# Designing a minibinder against PraB

The target is PraB, the protein activator of alkane oxidation from Pseudomonas.

Target sequence: MKSFKTLVSLSALVVCMGAASMANAYSFNPKVTGGTPFSGTGTLVAKSPTSNNLNVTCSLSVTGSIDAAGNASILTAATTGGGLCALPTITGLPWPVVPTGLSTVRVDNVGYNLPAVFPFPKSTCGLTSINGSFTPGASASLGFTNQALAGSCTITSLTITTSGATITITNP

Starting binder sequence: NPHSEAIAEAIRILERRLSSVRFPLKLLDQMAKDNGADREDIRRMRRFLRSIERALERAIERLRQQQ

Co-folded model of the target and the binder:
Amino acid sequence: MKSFKTLVSLSALVVCMGAASMANAYSFNPKVTGGTPFSGTGTLVAKSPTSNNLNVTCSLSVTGSIDAAGNASILTAATTGGGLCALPTITGLPWPVVPTGLSTVRVDNVGYNLPAVFPFPKSTCGLTSINGSFTPGASASLGFTNQALAGSCTITSLTITTSGATITITNP
Amino acid sequence: NPHSEAIAEAIRILERRLSSVRFPLKLLDQMAKDNGADREDIRRMRRFLRSIERALERAIERLRQQQ
Repeated sequence: MKSFKTLVSLSALVVCMGAASMANAYSFNPKVTGGTPFSGTGTLVAKSPTSNNLNVTCSLSVTGSIDAAGNASILTAATTGGGLCALPTITGLPWPVVPTGLSTVRVDNVGYNLPAVFPFPKSTCGLTSINGSFTPGASASLGFTNQALAGSCTITSLTITTSGATITITNP
Repeated sequence: NPHSEAIAEAIRILERRLSSVRFPLKLLDQMAKDNGADREDIRRMRRFLRSIERALERAIERLRQQQ
């Protein structure tokens, strides 16, 4: 019968992984039981195959929440403005909003689809993570510049100014 | 009159196509505002779509004169 000596090694790996995880976890405030809702408005400038790789400027509205552990998500998003701004179907929601530093964030699963508009083809943008800046406060803001999305799409500029909560990032 | 009904159906088909050309013409106007009115690629595409628009308008007018 062969003795199996790997059990001790597995216990040591678990301890090491636990310590490393604690050292790198930025989180949002507030951290309230039941969560903290927020809303946001802003401007999206984007390119896609459907816009012939030209910039289109739309207004953006979002809603989201921060849970009791300080994890944030965008729950709804909608674009308004000119004709191309009425066409997108937003995909990948909810979008996790992950603090990556005291003034930096990543938004995961960002996506949207545009139908074909002759002679321009349909667009399937994302799902892709985008990285940007964060300014804390009662009107906390997110900013993204030149973020590439899957599907030959580009977010040239995205700004979101939030309301409904004072939002900050806490150090690990 | 079967002849008259066939002409009316042809007009309806062309009118739907005309709407499908006029929508992207409006989108090109938005793109010109957002990227600059003097872009050659926008001007070229607008000329293309307007030529199709005019051809459809002429075809519809000829059919209406046959009713």

All structures and effects below come from a structural model: they are plausible predictions that no experiment has checked.

## Positions along both helices

Problem: What does p.Leu49Met, in helix 2 of the starting binder, do?

Solution: Predicted affinity is lower. Neither version has a reliable placement on the target, so contacts cannot explain why. The starting binder remains the incumbent, the best design so far.

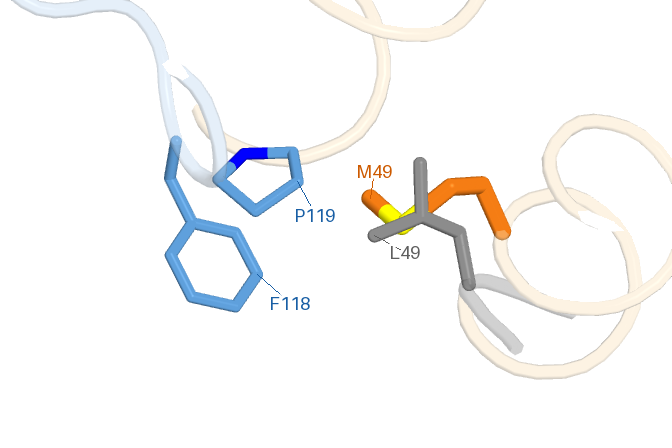
The p.Leu49Met site, with the old side chain gray, the new one orange, and target Phe118 and Pro119 blue. Each close-up shows one of several predicted models, with close polar atoms joined by dashes; a bond that most other predictions lack is treated as absent in the text.

Problem: How do p.Arg39Gln and p.Met45Ile fare together in helix 2?

Solution: The pair is predicted to weaken binding. It removes a positive charge and adds a branched side chain, but the binding mode stays uncertain and neither mutation can be singled out.

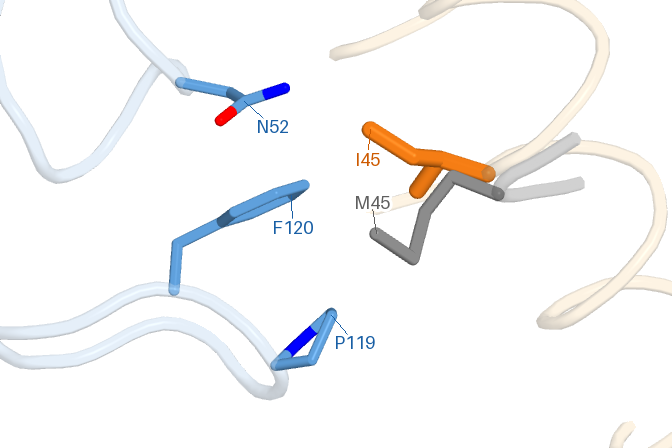
The p.Met45Ile site with target Asn52, Pro119 and Phe120.

Problem: What follows from p.Phe23Met in helix 1?

Solution: This is predicted to be damaging. A flexible chain replaces an aromatic ring, with no dependable contacts to interpret on either side.

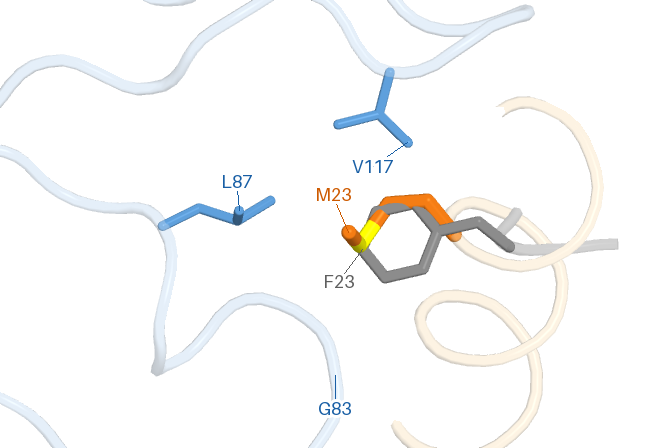
The p.Phe23Met site with target Gly83, Leu87 and Val117.

Problem: What is the effect of adding a hydroxyl in helix 2 through p.Phe48Tyr?

Solution: Predicted affinity is essentially unchanged. The binder's position remains unresolved, and Phe48 stays.

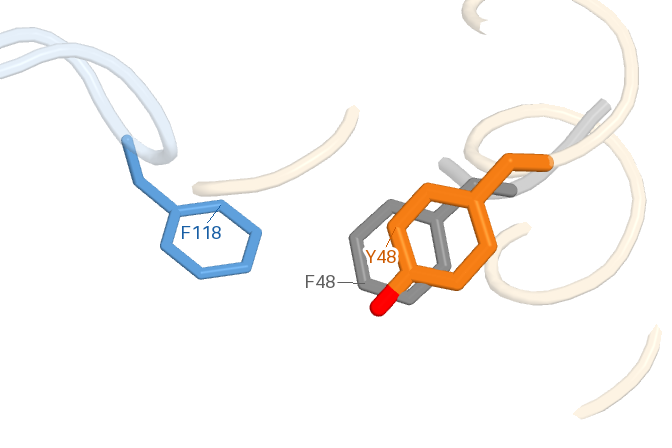
The p.Phe48Tyr site with target Phe118.

## Helix 1, from position 20 to 27

Problem: How does the incumbent respond to p.Leu27Tyr?

Solution: The mutation is predicted to destabilize the complex. With the binder still lacking a trustworthy placement, the cause is unclear.

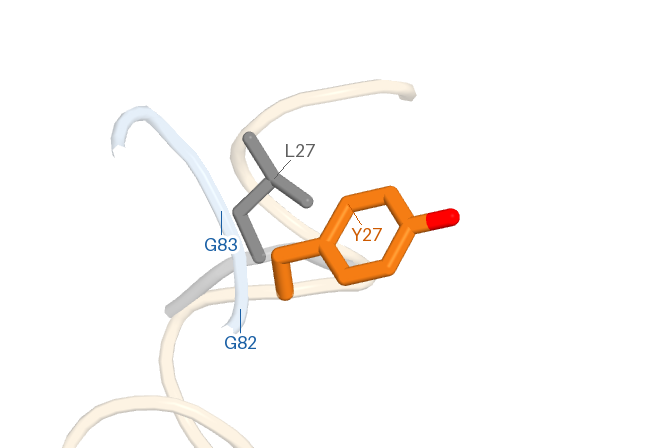
The p.Leu27Tyr site with target Gly82 and Gly83, the old binder overlaid on the new pose.

Problem: What happens with p.Pro24Met?

Solution: Predicted affinity is much higher, and this design becomes the incumbent. The binder now adopts a well-defined position, with Met24 against target Val117 and Phe120. Proline lacks the backbone NH needed for helical hydrogen bonding, whereas methionine suits helices and offers a long nonpolar side chain. Both a more regular helix and new hydrophobic packing may contribute.

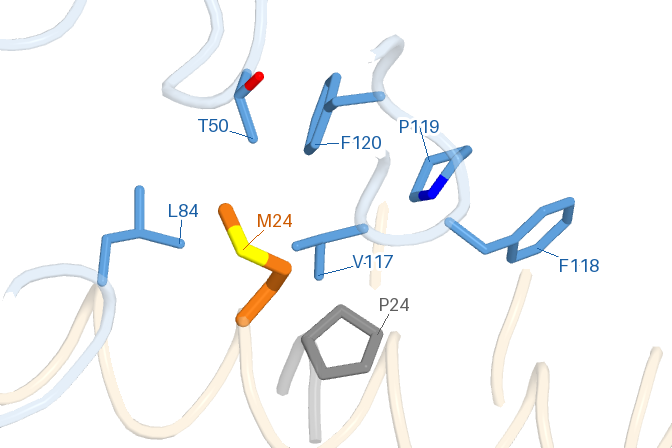
The p.Pro24Met site with target Thr50, Leu84, Val117, Phe118, Pro119 and Phe120.

Problem: What comes of p.Val21Thr, which swaps a methyl for a hydroxyl?

Solution: It is predicted to weaken binding. Binder Val21 rests on target Phe118, while Thr21 only grazes it. Binder Ser20 gains a hydrogen bond to the Phe118 backbone, but this apparently cannot make up for the lost nonpolar contact.

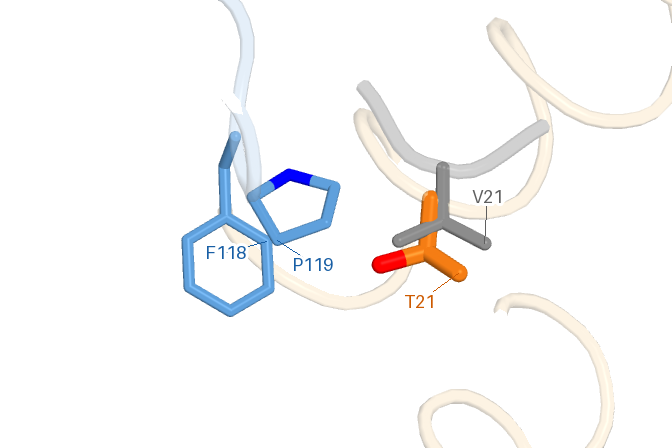
The p.Val21Thr site with target Phe118 and Pro119.

Problem: What do p.Ser20Thr and p.Phe23Ile do in combination?

Solution: They are predicted to be severely damaging, and the binder loses its defined position. In the incumbent, Ser20 touches target Val117 and Phe118, while Phe23 spans target Gly83, Leu84, Leu87 and Val117. Both replacements branch close to the backbone, which can strain a helix, and isoleucine lacks the ring's broad surface. Either mutation could be responsible.

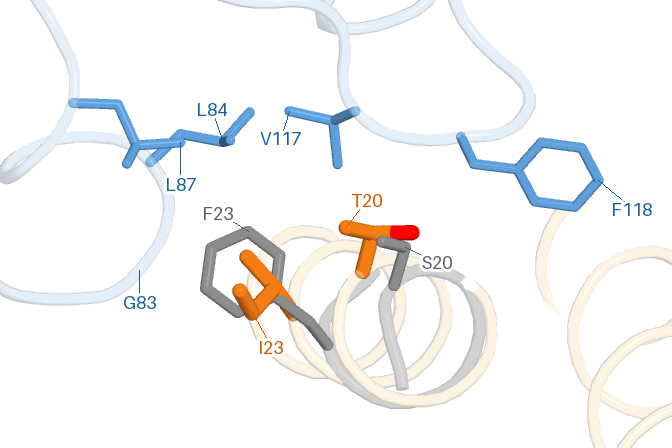
The p.Ser20Thr and p.Phe23Ile sites with target Gly83, Leu84, Leu87, Val117 and Phe118.

Problem: With Met24 in place, how does p.Leu27Tyr fare alongside p.Asp41Glu in helix 2?

Solution: The pair is predicted to be advantageous, and both mutations enter the incumbent. Binder Leu27 touches only target Leu84, whereas Tyr27 also reaches Val56 and Gly83. Binder Glu41 keeps the aspartate's contact with target Leu54, and binder Ser20 gains a hydrogen bond to the target's Phe118 backbone.

Wider coverage by the ring is a plausible cause, but the credit cannot be divided. The same tyrosine is unfavorable in the starting binder, so its value may depend on Met24 or Glu41.

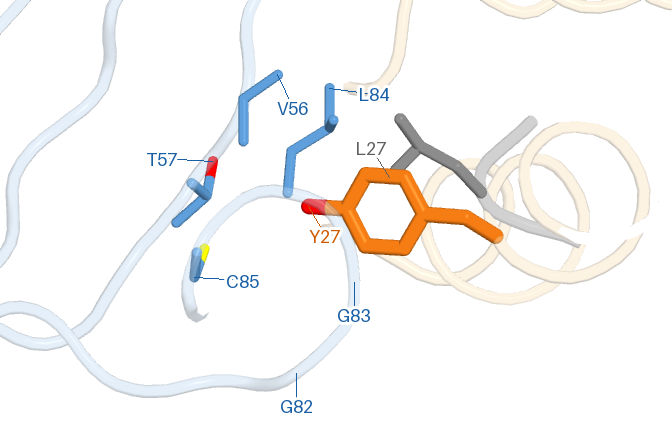
The p.Leu27Tyr site with target Val56, Thr57, Gly82, Gly83, Leu84 and Cys85.

Problem: What does the long, charged side chain of p.Ser20Lys do?

Solution: Predicted affinity is far lower. Binder Lys20 lies against target Val117 and Phe118 but loses serine's hydrogen bond to the Phe118 backbone. Bulk and charge beside these nonpolar residues probably add to the cost. A new contact between binder Ile42 and target Leu54 does not compensate.

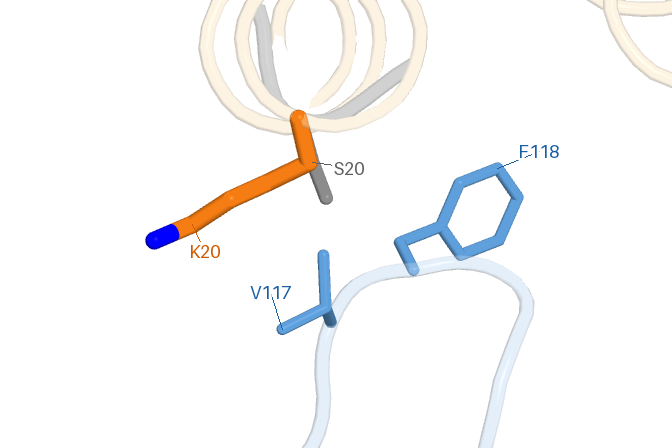
The p.Ser20Lys site with target Val117 and Phe118.

## The connecting loop and helix 2

Problem: Does p.Asn35His, in the binder's loop, make a difference?

Solution: It is predicted to be tolerated, and Asn35 stays. Neither residue makes lasting contact with the target. The hydrogen bond from binder Ser20 disappears here at no evident cost, suggesting that its loss alone does not explain the Lys20 result.

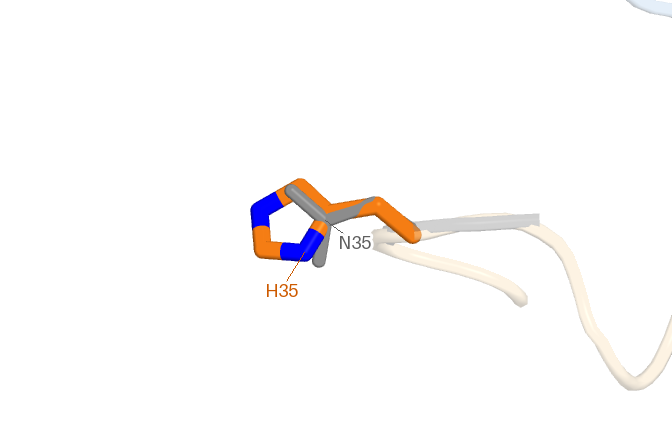
The p.Asn35His site, with no target residue near enough to draw.

Problem: What does p.Met45Ile do on its own in this incumbent?

Solution: Predicted affinity stays about level, so the mutation is not kept. Binder Met45 touches target Asn52, Leu54 and Phe120, and the shorter isoleucine retains the first two. Binder Ile42 picks up target Leu54, perhaps offsetting the loss of Phe120.

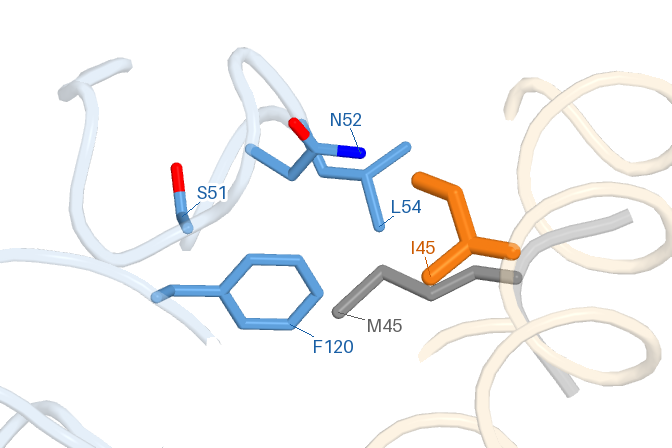
The p.Met45Ile site with target Ser51, Asn52, Leu54 and Phe120.

Problem: What is the result of shortening a side chain with p.Ile52Val?

Solution: The change is predicted to be neutral, and the incumbent stands. Binder Ile52 sits against target Pro119, whereas Val52 merely brushes Phe118. That Pro119 contact seems to contribute little.

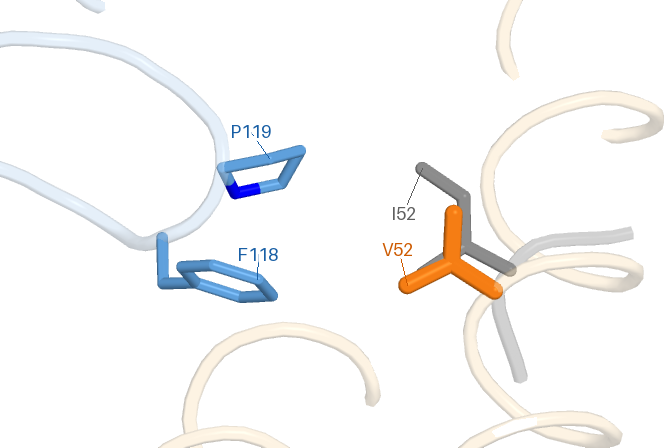
The p.Ile52Val site with target Phe118 and Pro119.

Problem: How does the small, polar replacement p.Met45Thr fare?

Solution: It is predicted to stabilize the complex, giving a new incumbent. Binder Thr45 gives up target Phe120, keeps Leu54 and forms a hydrogen bond with Asn52. Binder Ile42 also gains target Leu54, and binder Ile52 gains Phe118.

Isoleucine at position 45 is also branched and also brings in Ile42, yet yields no predicted gain. The likely difference is threonine's hydroxyl, which gives the target's asparagine a polar partner.

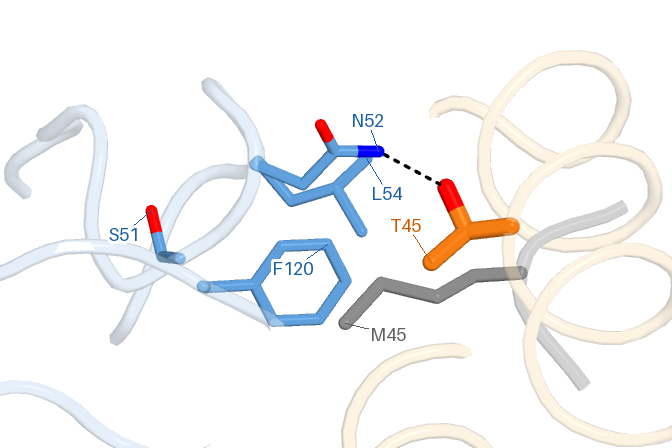
The p.Met45Thr site with target Ser51, Asn52, Leu54 and Phe120.

## Around target Leu84 and the Val117–Phe120 loop

Problem: What happens when p.Tyr27Gln in helix 1 accompanies p.Leu49Phe in helix 2?

Solution: Together they are predicted to weaken binding sharply. Binder Gln27 touches target Leu84 and hydrogen-bonds to its backbone, but loses the tyrosine's contacts with Val56 and Gly83. Binder Phe49 meets target Pro119 and Phe120, as leucine does.

Elsewhere, binder Met31 gains target Val56, and binder Asp34 forms a hydrogen bond with target Thr57. However, binder Phe48 loses target Phe120, and binder Ile52 loses Phe118. The new hydrogen bonds apparently cannot replace the lost packing, though the two mutations' effects are inseparable.

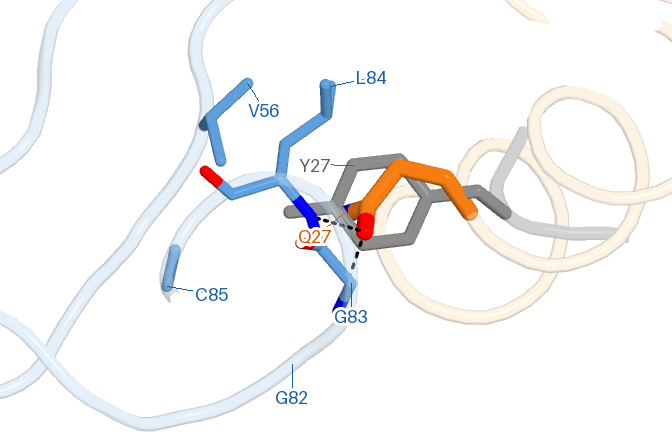
The p.Tyr27Gln site with target Val56, Gly82, Gly83, Leu84 and Cys85.

Problem: What does an aromatic ring do in helix 1 with p.Arg17Tyr?

Solution: Predicted affinity barely moves, and Arg17 stays. Both side chains lie against target Phe118, suggesting that this contact does not require a positive charge.

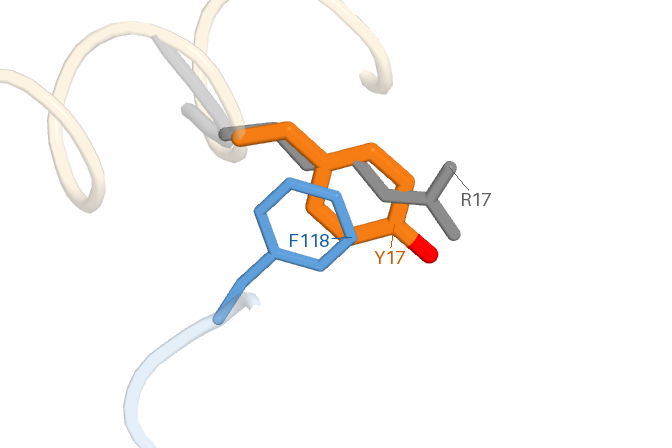
The p.Arg17Tyr site with target Phe118.

Problem: How do p.Arg17Val and p.Val21Glu fare together in helix 1?

Solution: The pair is predicted to destabilize the complex greatly. Both binder positions still touch target Phe118, so the contacts alone do not explain it. A carboxylate against a nonpolar ring may be costly, consistent with the Thr21 result, but the shorter side chain at position 17 could also matter.

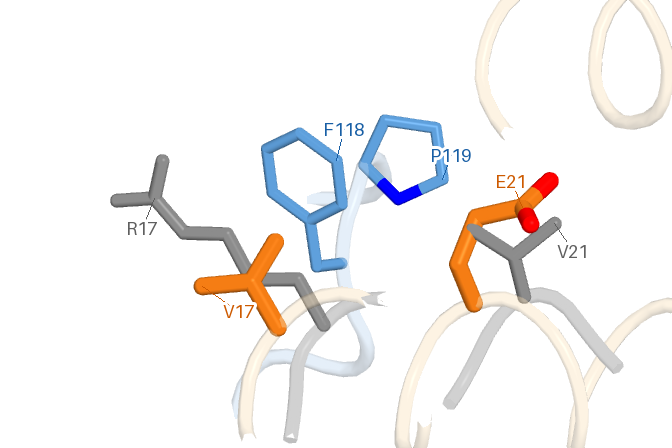
The p.Arg17Val and p.Val21Glu sites with target Phe118 and Pro119.

## The whole interface

The best design overall is the incumbent formed by p.Met45Thr, which also carries p.Pro24Met, p.Leu27Tyr and p.Asp41Glu. Its interface is modelled with confidence, and its predicted affinity is far higher than the starting binder's.

Final binder sequence: NPHSEAIAEAIRILERRLSSVRFMLKYLDQMAKDNGADREEIRRTRRFLRSIERALERAIERLRQQQ

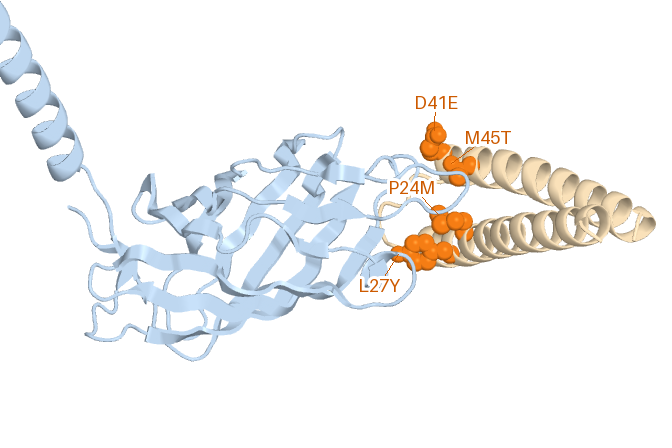
The final complex, with the target pale blue, the binder pale orange and the side chains that differ from the start as orange spheres.

The predictions favor broad nonpolar coverage of the target's Val117–Phe120 loop and Gly83–Leu84 patch. Binder Met24 bridges the two and brings the largest single-mutation gain, while Phe23 also touches both. Tyr27 extends the coverage to target Val56, although its benefit appears only together with Glu41. From helix 2, binder Phe48, Leu49 and Ile52 supply further nonpolar surface against the loop.

Beside target Phe118, the model prefers a small serine at binder position 20 and a nonpolar valine at 21, while 17 accepts arginine or tyrosine. Binder Met31, Glu41, Ile42 and Thr45 surround target Leu54, and a small hydrogen-bonding side chain is favored at 45 to pair with target Asn52.

The predictions argue against proline at binder position 24, lysine at 20 and polar residues at 21. More tentatively, since the evidence comes mainly from paired mutations, they also discourage removing the rings at 23 and 27.